# Fitting a nanobody to an XRE family regulator

The surface covered by this nanobody was a largely helical face of an XRE family transcriptional regulator from Actinomycetes, where acidic side chains surrounded a few nonpolar ones. All structures and binding effects described here were computed, not measured.

Target: MTPEQISATRRLVGLTADQLGEKLSINPRTIRGWESGKYSPGPSALEALLDVRATHDVDFESCLEVAKGGDSVSFPEGDGDRPNGWWLAIAARVIDRYPSATFHWV

Starting nanobody: EVQLVESGGGQVETGGSLRLSCQASGSTSRIRAMAWFRQRPGKEREFVATILLSNGSTTYGSSVKGRFTISRDNAKSTVYLQMNSLKPEDTAVYYCYAYRLSAPSWGQGTQVTVSS

Backbone model:
């Protein structure tokens, strides 16, 4: 993955560098180094990043099915594993497909 | 491309158990996650369980947590859904789902019917 692809992936899943660092147990400085091109992720770190993306896409598919049916999409409240930015990124992806979709925090 | 074939569906009484299988074929080395979704009569397709193929990490929908277990056999390119303590509300078509970065793949579904 290029520095630009890493940065785009992190932003797609709605995490800050600090939040991604917490999720991967990696120093946020290292994540910023990946995105600037100063460092490259090793095979293990790349797999972990791709797993974060896969987890987000499964959550997205679940929310997309609710929106397709015309129901308001429920987001869970207060989660250190999936912070608010994670769910707002889901909302952006759902709206791209269904512009009239609505959301609520539970 | 990836093709998914579900099996193991059928009819069972309340409190019973079933084990679903989903075998993936084709370009299976690029699958990162596999999941089960279900569609109950008159309802939208809903998430049941997922497993990350890299490390075996699992996540469950709240209505099935503690009763259902997703597992994998990477050598056979197969995931399983063990369904215990089945309830009439579990009656649905169960779909296998495979995530790849390029495009998801869906199975054709297998019917599970839980009688009272």

Numbering runs sequentially along each chain, not by an antibody scheme. The nanobody's CDR loops met target residues from E47 to E61, while its framework covered V58 to G69. Each design made substitutions in the incumbent, the best nanobody so far, and was compared with it.

## 1. R32S, L52M, L101F

In CDR1, R32 formed salt bridges with target E47 and D51, hydrogen-bonded to the E47 backbone and touched L50. L52 in CDR2 rested against target D51, and L101 in CDR3 grazed target L50 and R53. The result was a large predicted loss. No reliable pose emerged; serine may have been too short to replace arginine's contacts.

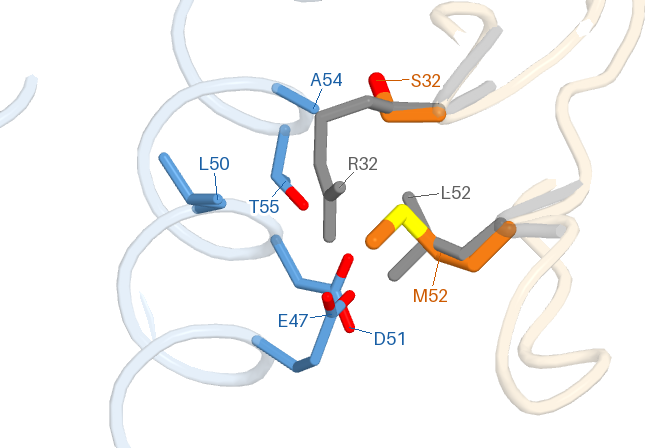
R32S and L52M overlaid on the incumbent's pose near target E47 and D51, with old side chains gray, new ones orange and target residues blue. Only one of the repeated predictions is pictured each time, with dashes for its possible hydrogen bonds; the description keeps to bonds found in a majority of the models.

## 2. R32G, L52I, L101I

The same positions changed, facing target E47, L50, D51 and R53. This design was predicted to bind far worse and could not be placed confidently. Glycine removed the side chain at 32 altogether, plausibly a greater disruption than either leucine-to-isoleucine swap.

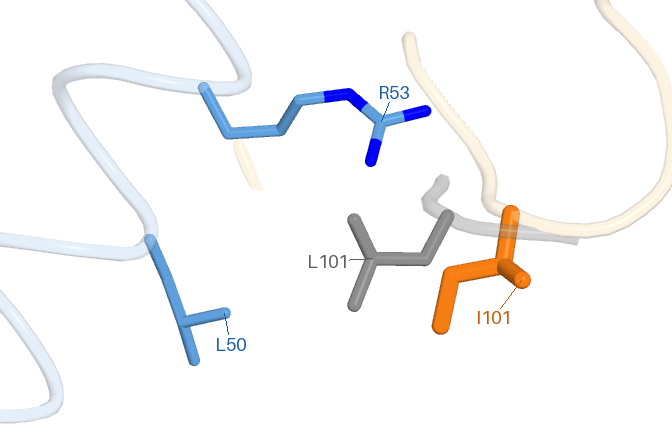
L101I overlaid on the incumbent's pose beside target L50 and R53.

## 3. R32Y, S54K, Y99R

Besides the R32 salt bridges, this design altered the hydrogen bond from S54 (CDR2) to target D51 and the contacts of Y99 (CDR3) with target A54 and D57. Predicted affinity was much lower. The pose was uncertain, but extra positive charge evidently did not guarantee a fit to this acidic surface.

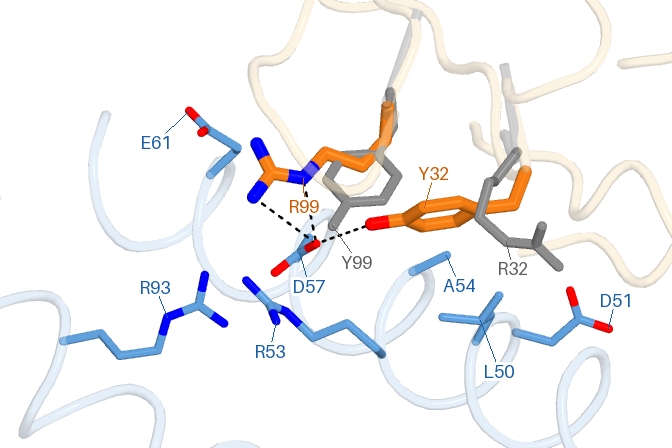
R32Y and Y99R with target L50, D51, R53, A54 and D57.

## 4. A33I, L53I, N55S

Neither A33 in CDR1 nor L53 and N55 in CDR2 had steady target contacts. The design was expected to be a stronger binder and became the incumbent. I33 now reached target A54 and V58, while I53 and S55 stayed unengaged. Covering that nonpolar patch was the likeliest benefit, though A33I was not tested alone.

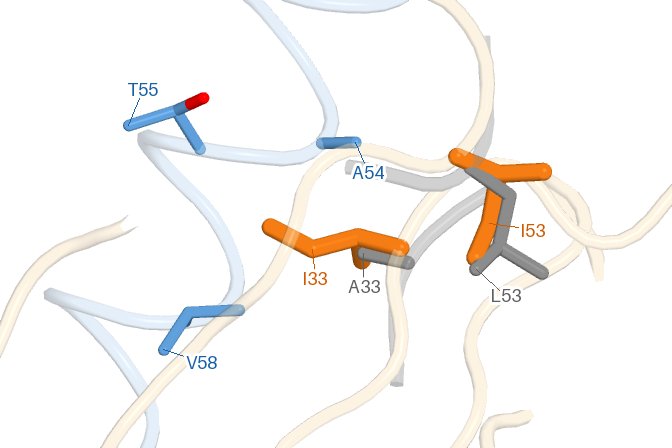
A33I and L53I with target A54, T55 and V58.

## 5. I33E, T50I, Y97H

I33, T50 (CDR2) and Y97 (CDR3) all lay against target V58, with I33 also on A54. A large predicted loss followed, with no dependable pose. Glutamate would have put a negative charge on a nonpolar patch flanked by acids, a possible cause.

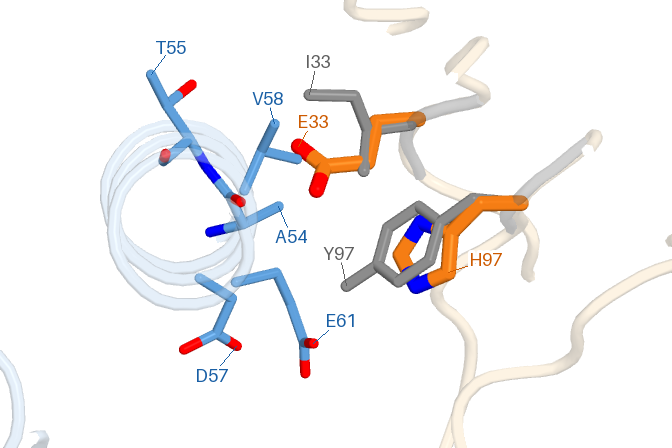
I33E and Y97H overlaid on the incumbent's pose near target A54, V58 and E61.

## 6. R32K, L101N

R32 bridged target E47 and D51, and both it and L101 touched target L50. The design was predicted to bind worse. K32 kept the D51 salt bridge and L50 contact but lost E47, and N101 made no steady contact. Lysine's single amino group probably could not span both acids as arginine had.

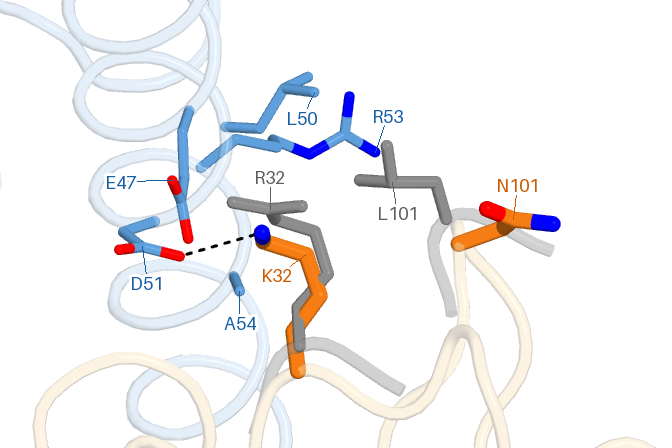
R32K and L101N with target E47, L50 and D51.

## 7. L52I, Y99K

L52 lay against target D51; Y99 touched target A54 and hydrogen-bonded to D57. Predicted affinity was higher, and both substitutions were carried forward. I52 still met D51, while K99 formed a salt bridge with D57. That charge pair probably outweighed the lost contact between T50 and target V58, although I52 may also have helped.

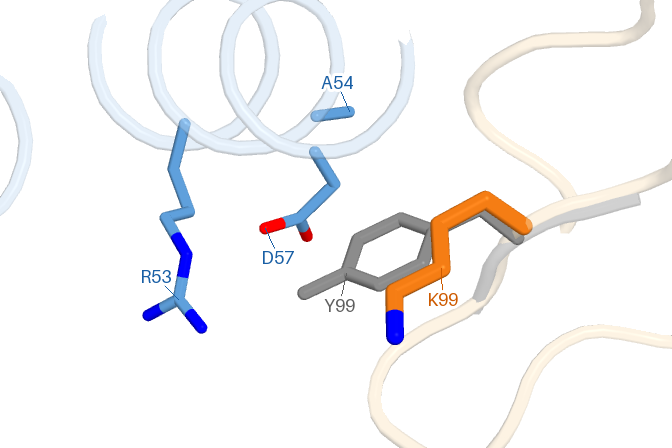
Y99K with target R53, A54 and D57.

## 8. L101N, A103G, P104S

In the incumbent, none of these CDR3 residues touched the target steadily. The design gave a predicted gain and took over as incumbent. N101 only brushed target L50, and G103 and S104 remained unengaged. R32 gained contact with target A54, but I52 and Y97 loosened their hold. These contacts did not explain the gain; replacing proline and adding glycine may have let the loop settle differently.

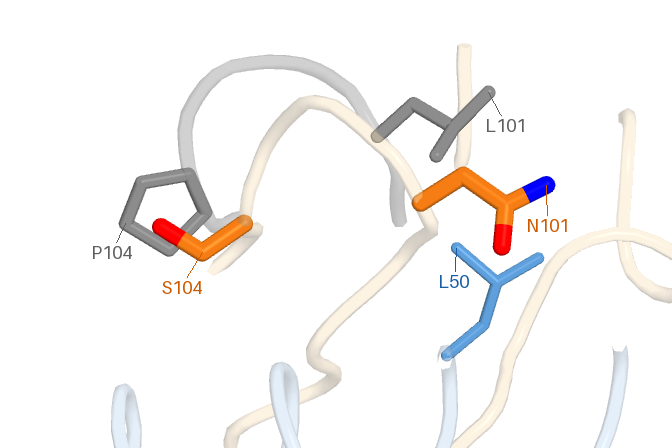
L101N and P104S with target L50.

## 9. I33R, I52F, N101Q

I33 covered target A54, T55 and V58, I52 skimmed D51 and T55, and N101 skimmed L50. This was expected to be a much weaker binder. Its placement was unresolved, but arginine may have suited the nonpolar patch poorly, and phenylalanine may have crowded the helix.

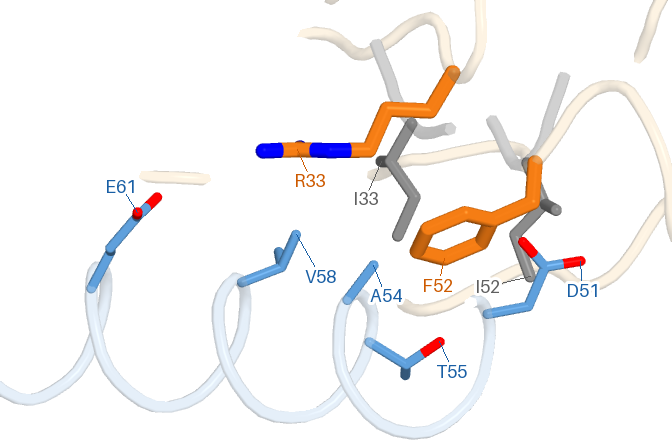
I33R and I52F with target D51, A54, T55 and V58.

## 10. T50A, K99D, N101Y

T50 again touched target V58, K99 paired with target D57, and N101 lay lightly on target L50. Predicted affinity was far lower, and no convincing complex formed. Aspartate at 99 would have turned attraction to D57 into repulsion, the most obvious suspect.

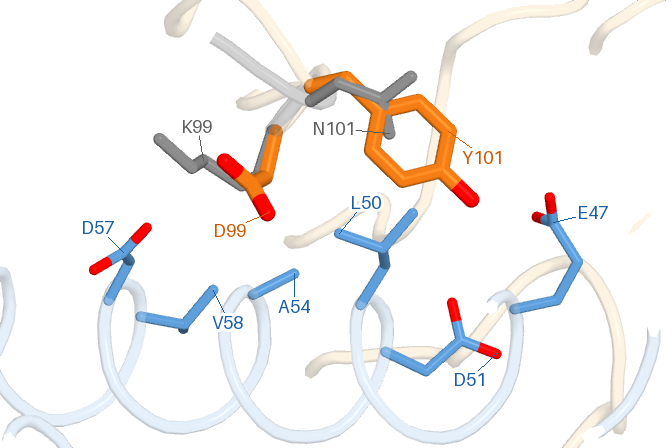
K99D and N101Y overlaid on the incumbent's pose near target L50 and D57.

## 11. R32Y, T50D, K99D

R32 and K99 supplied salt bridges to target E47, D51 and D57, while T50 met target V58. The predicted loss was large, with no trustworthy pose. Removing both positive charges and adding two negative ones probably set the nanobody against the acidic helix.

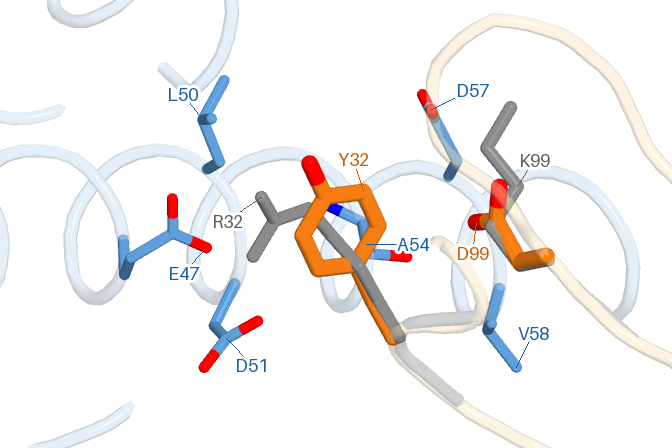
R32Y and K99D overlaid on the incumbent's pose near target E47, D51 and D57.

## 12. T50V, K99R, N101T

T50 contacted target V58, K99 met target A54 and D57, and N101 grazed target L50. The design was predicted to bind much worse. R99 kept the D57 salt bridge but sat near the like charge of target R53; V50 only skimmed V58, and T101 rested on L50. The pose shifted, costing R32 its hydrogen bond to the target E47 backbone and I33 its T55 contact. Arginine's bulkier tip may have forced that movement.

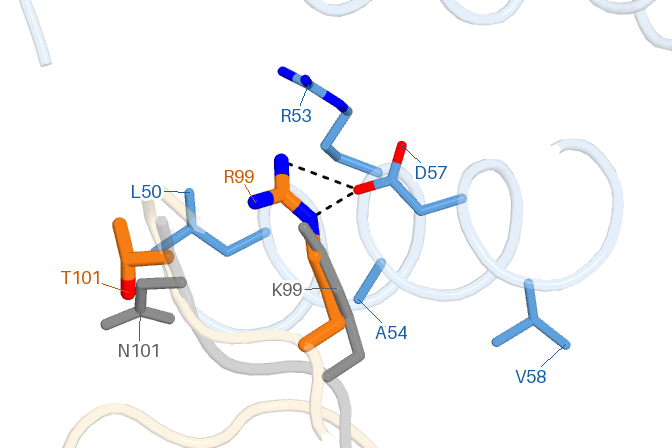
K99R and N101T with target L50, R53, A54 and D57.

## 13. I33Y, Y97K

I33 sat on target A54, T55 and V58, with Y97 at the edge of V58. Predicted affinity was much lower, and the pose was indeterminate. Tyrosine may have been too large for position 33, or lysine a poor substitute for the ring at 97.

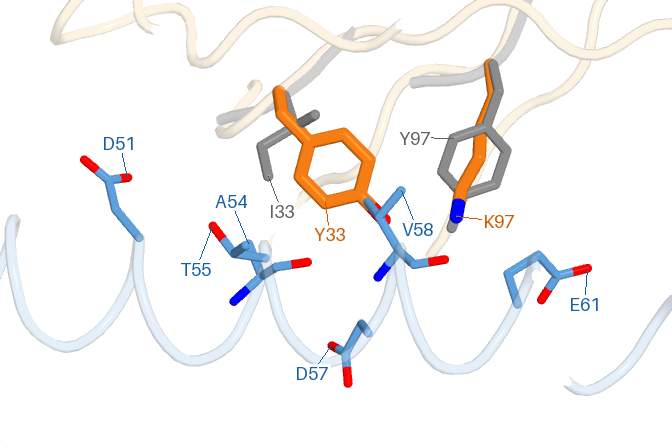
I33Y and Y97K overlaid on the incumbent's pose near target A54, V58 and E61.

## 14. R32H, I52Y

R32 engaged target E47, L50, D51 and A54, while I52 lightly touched D51 and T55. The pair brought a large predicted loss and no credible placement. Rigid rings may have fitted badly around target D51.

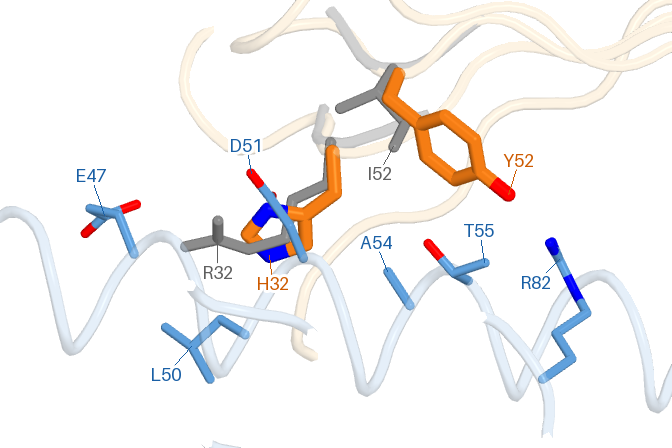
R32H and I52Y overlaid on the incumbent's pose near target E47, D51 and T55.

## 15. R32N, T50S, S54G

R32 held its salt bridges to target E47 and D51, T50 touched target V58, and S54 hydrogen-bonded to D51. This design was predicted to bind better and became the incumbent. N32 hydrogen-bonded to target D51 and still lay against L50 and A54, whereas S50 and G54 merely grazed V58 and E47, respectively. Elsewhere, R45 gained a backbone hydrogen bond with target E65, I52 regained D51, and Y97 regained V58. The smaller side chains may together have allowed closer seating, compensating for the lost salt bridges.

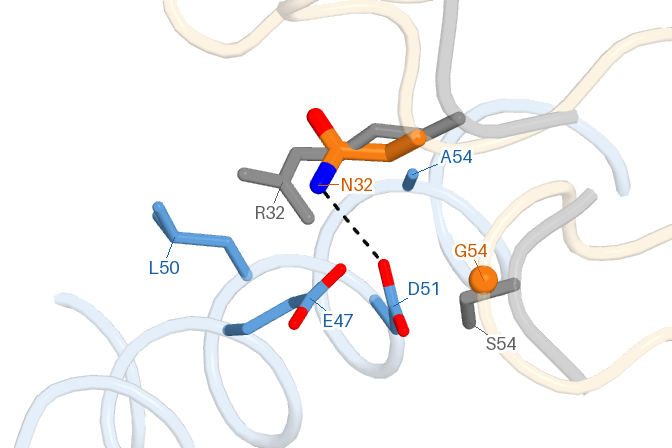
R32N and S54G with target E47, L50, D51 and A54.

## 16. S50Y, Y97K, N101M

S50 brushed target V58, Y97 lay across V58 and E61, and N101 rested on target L50. The design was expected to be a far weaker binder. Without a reliable pose the cause was unclear, but added bulk at 50 and loss of the ring at 97 could each have disturbed packing around V58.

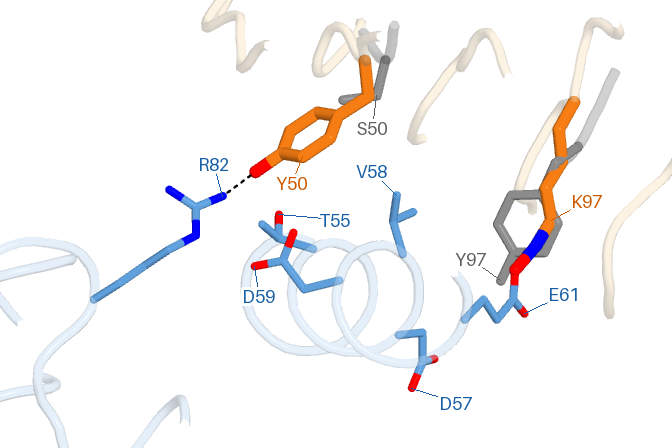
Y97K and S50Y with target D57, V58, D59 and E61.

## 17. N32G, I52L, Y97D

N32 hydrogen-bonded to target D51 and touched L50 and A54; I52 also met D51, and Y97 covered V58 and E61. A large predicted loss resulted, with the binding mode unsettled. Glycine could not replace asparagine's contacts, and aspartate may have repelled target E61.

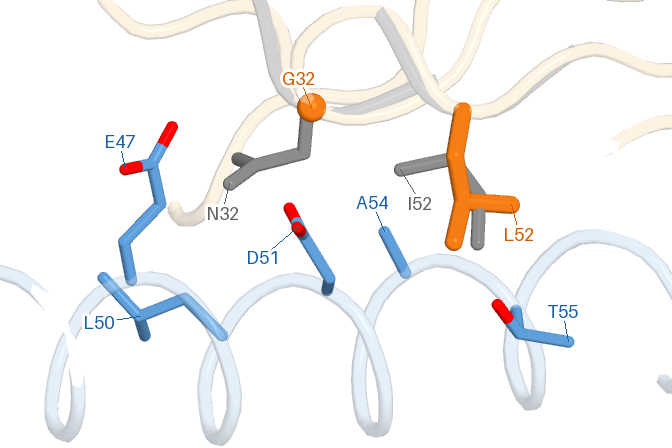
N32G and I52L overlaid on the incumbent's pose near target L50, D51 and A54.

## What the predictions favor

Design 15 was the best overall, with a confidently modelled interface and much higher predicted affinity than the starting nanobody.

Final nanobody: EVQLVESGGGQVETGGSLRLSCQASGSTSRINIMAWFRQRPGKEREFVASIIIGSGSTTYGSSVKGRFTISRDNAKSTVYLQMNSLKPEDTAVYYCYAKRNSGSSWGQGTQVTVSS

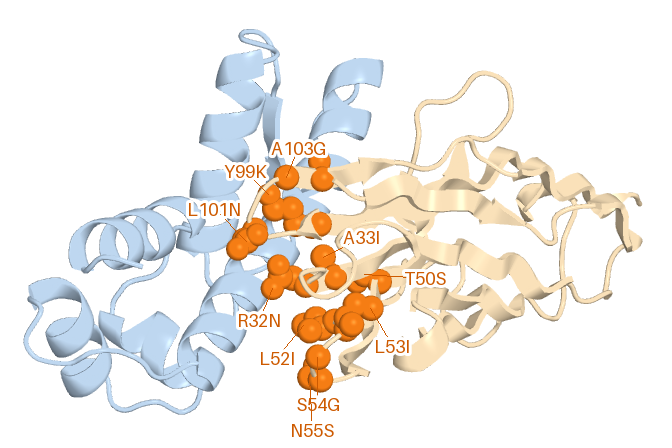
The final complex, with the target pale blue, the nanobody pale orange and side chains differing from the start as orange spheres.

The predictions favored nonpolar cover for target A54 and V58, supplied by isoleucine at binder position 33, with Y97 across V58 and E61. They favored lysine at 99 to pair with target D57, and isoleucine at 52 beside target D51. Position 32 suited a side chain able to bond to D51 while lying against L50: arginine, or asparagine alongside the small S50 and G54. The unchanged framework residues F37, E44, R45, F47 and W106 covered the target from V58 to G69, with R45 forming a salt bridge to E65.

Because substitutions came in groups, the warnings apply to combinations. Predicted losses accompanied charged or aromatic residues at 33, rings at 32 or 52, glycine or serine at 32, aspartate or arginine at 99, larger residues at 50, and every replacement of Y97. Overall, the predictions favored compact side chains and well-placed polar partners for the target's acids over added bulk or indiscriminate charge.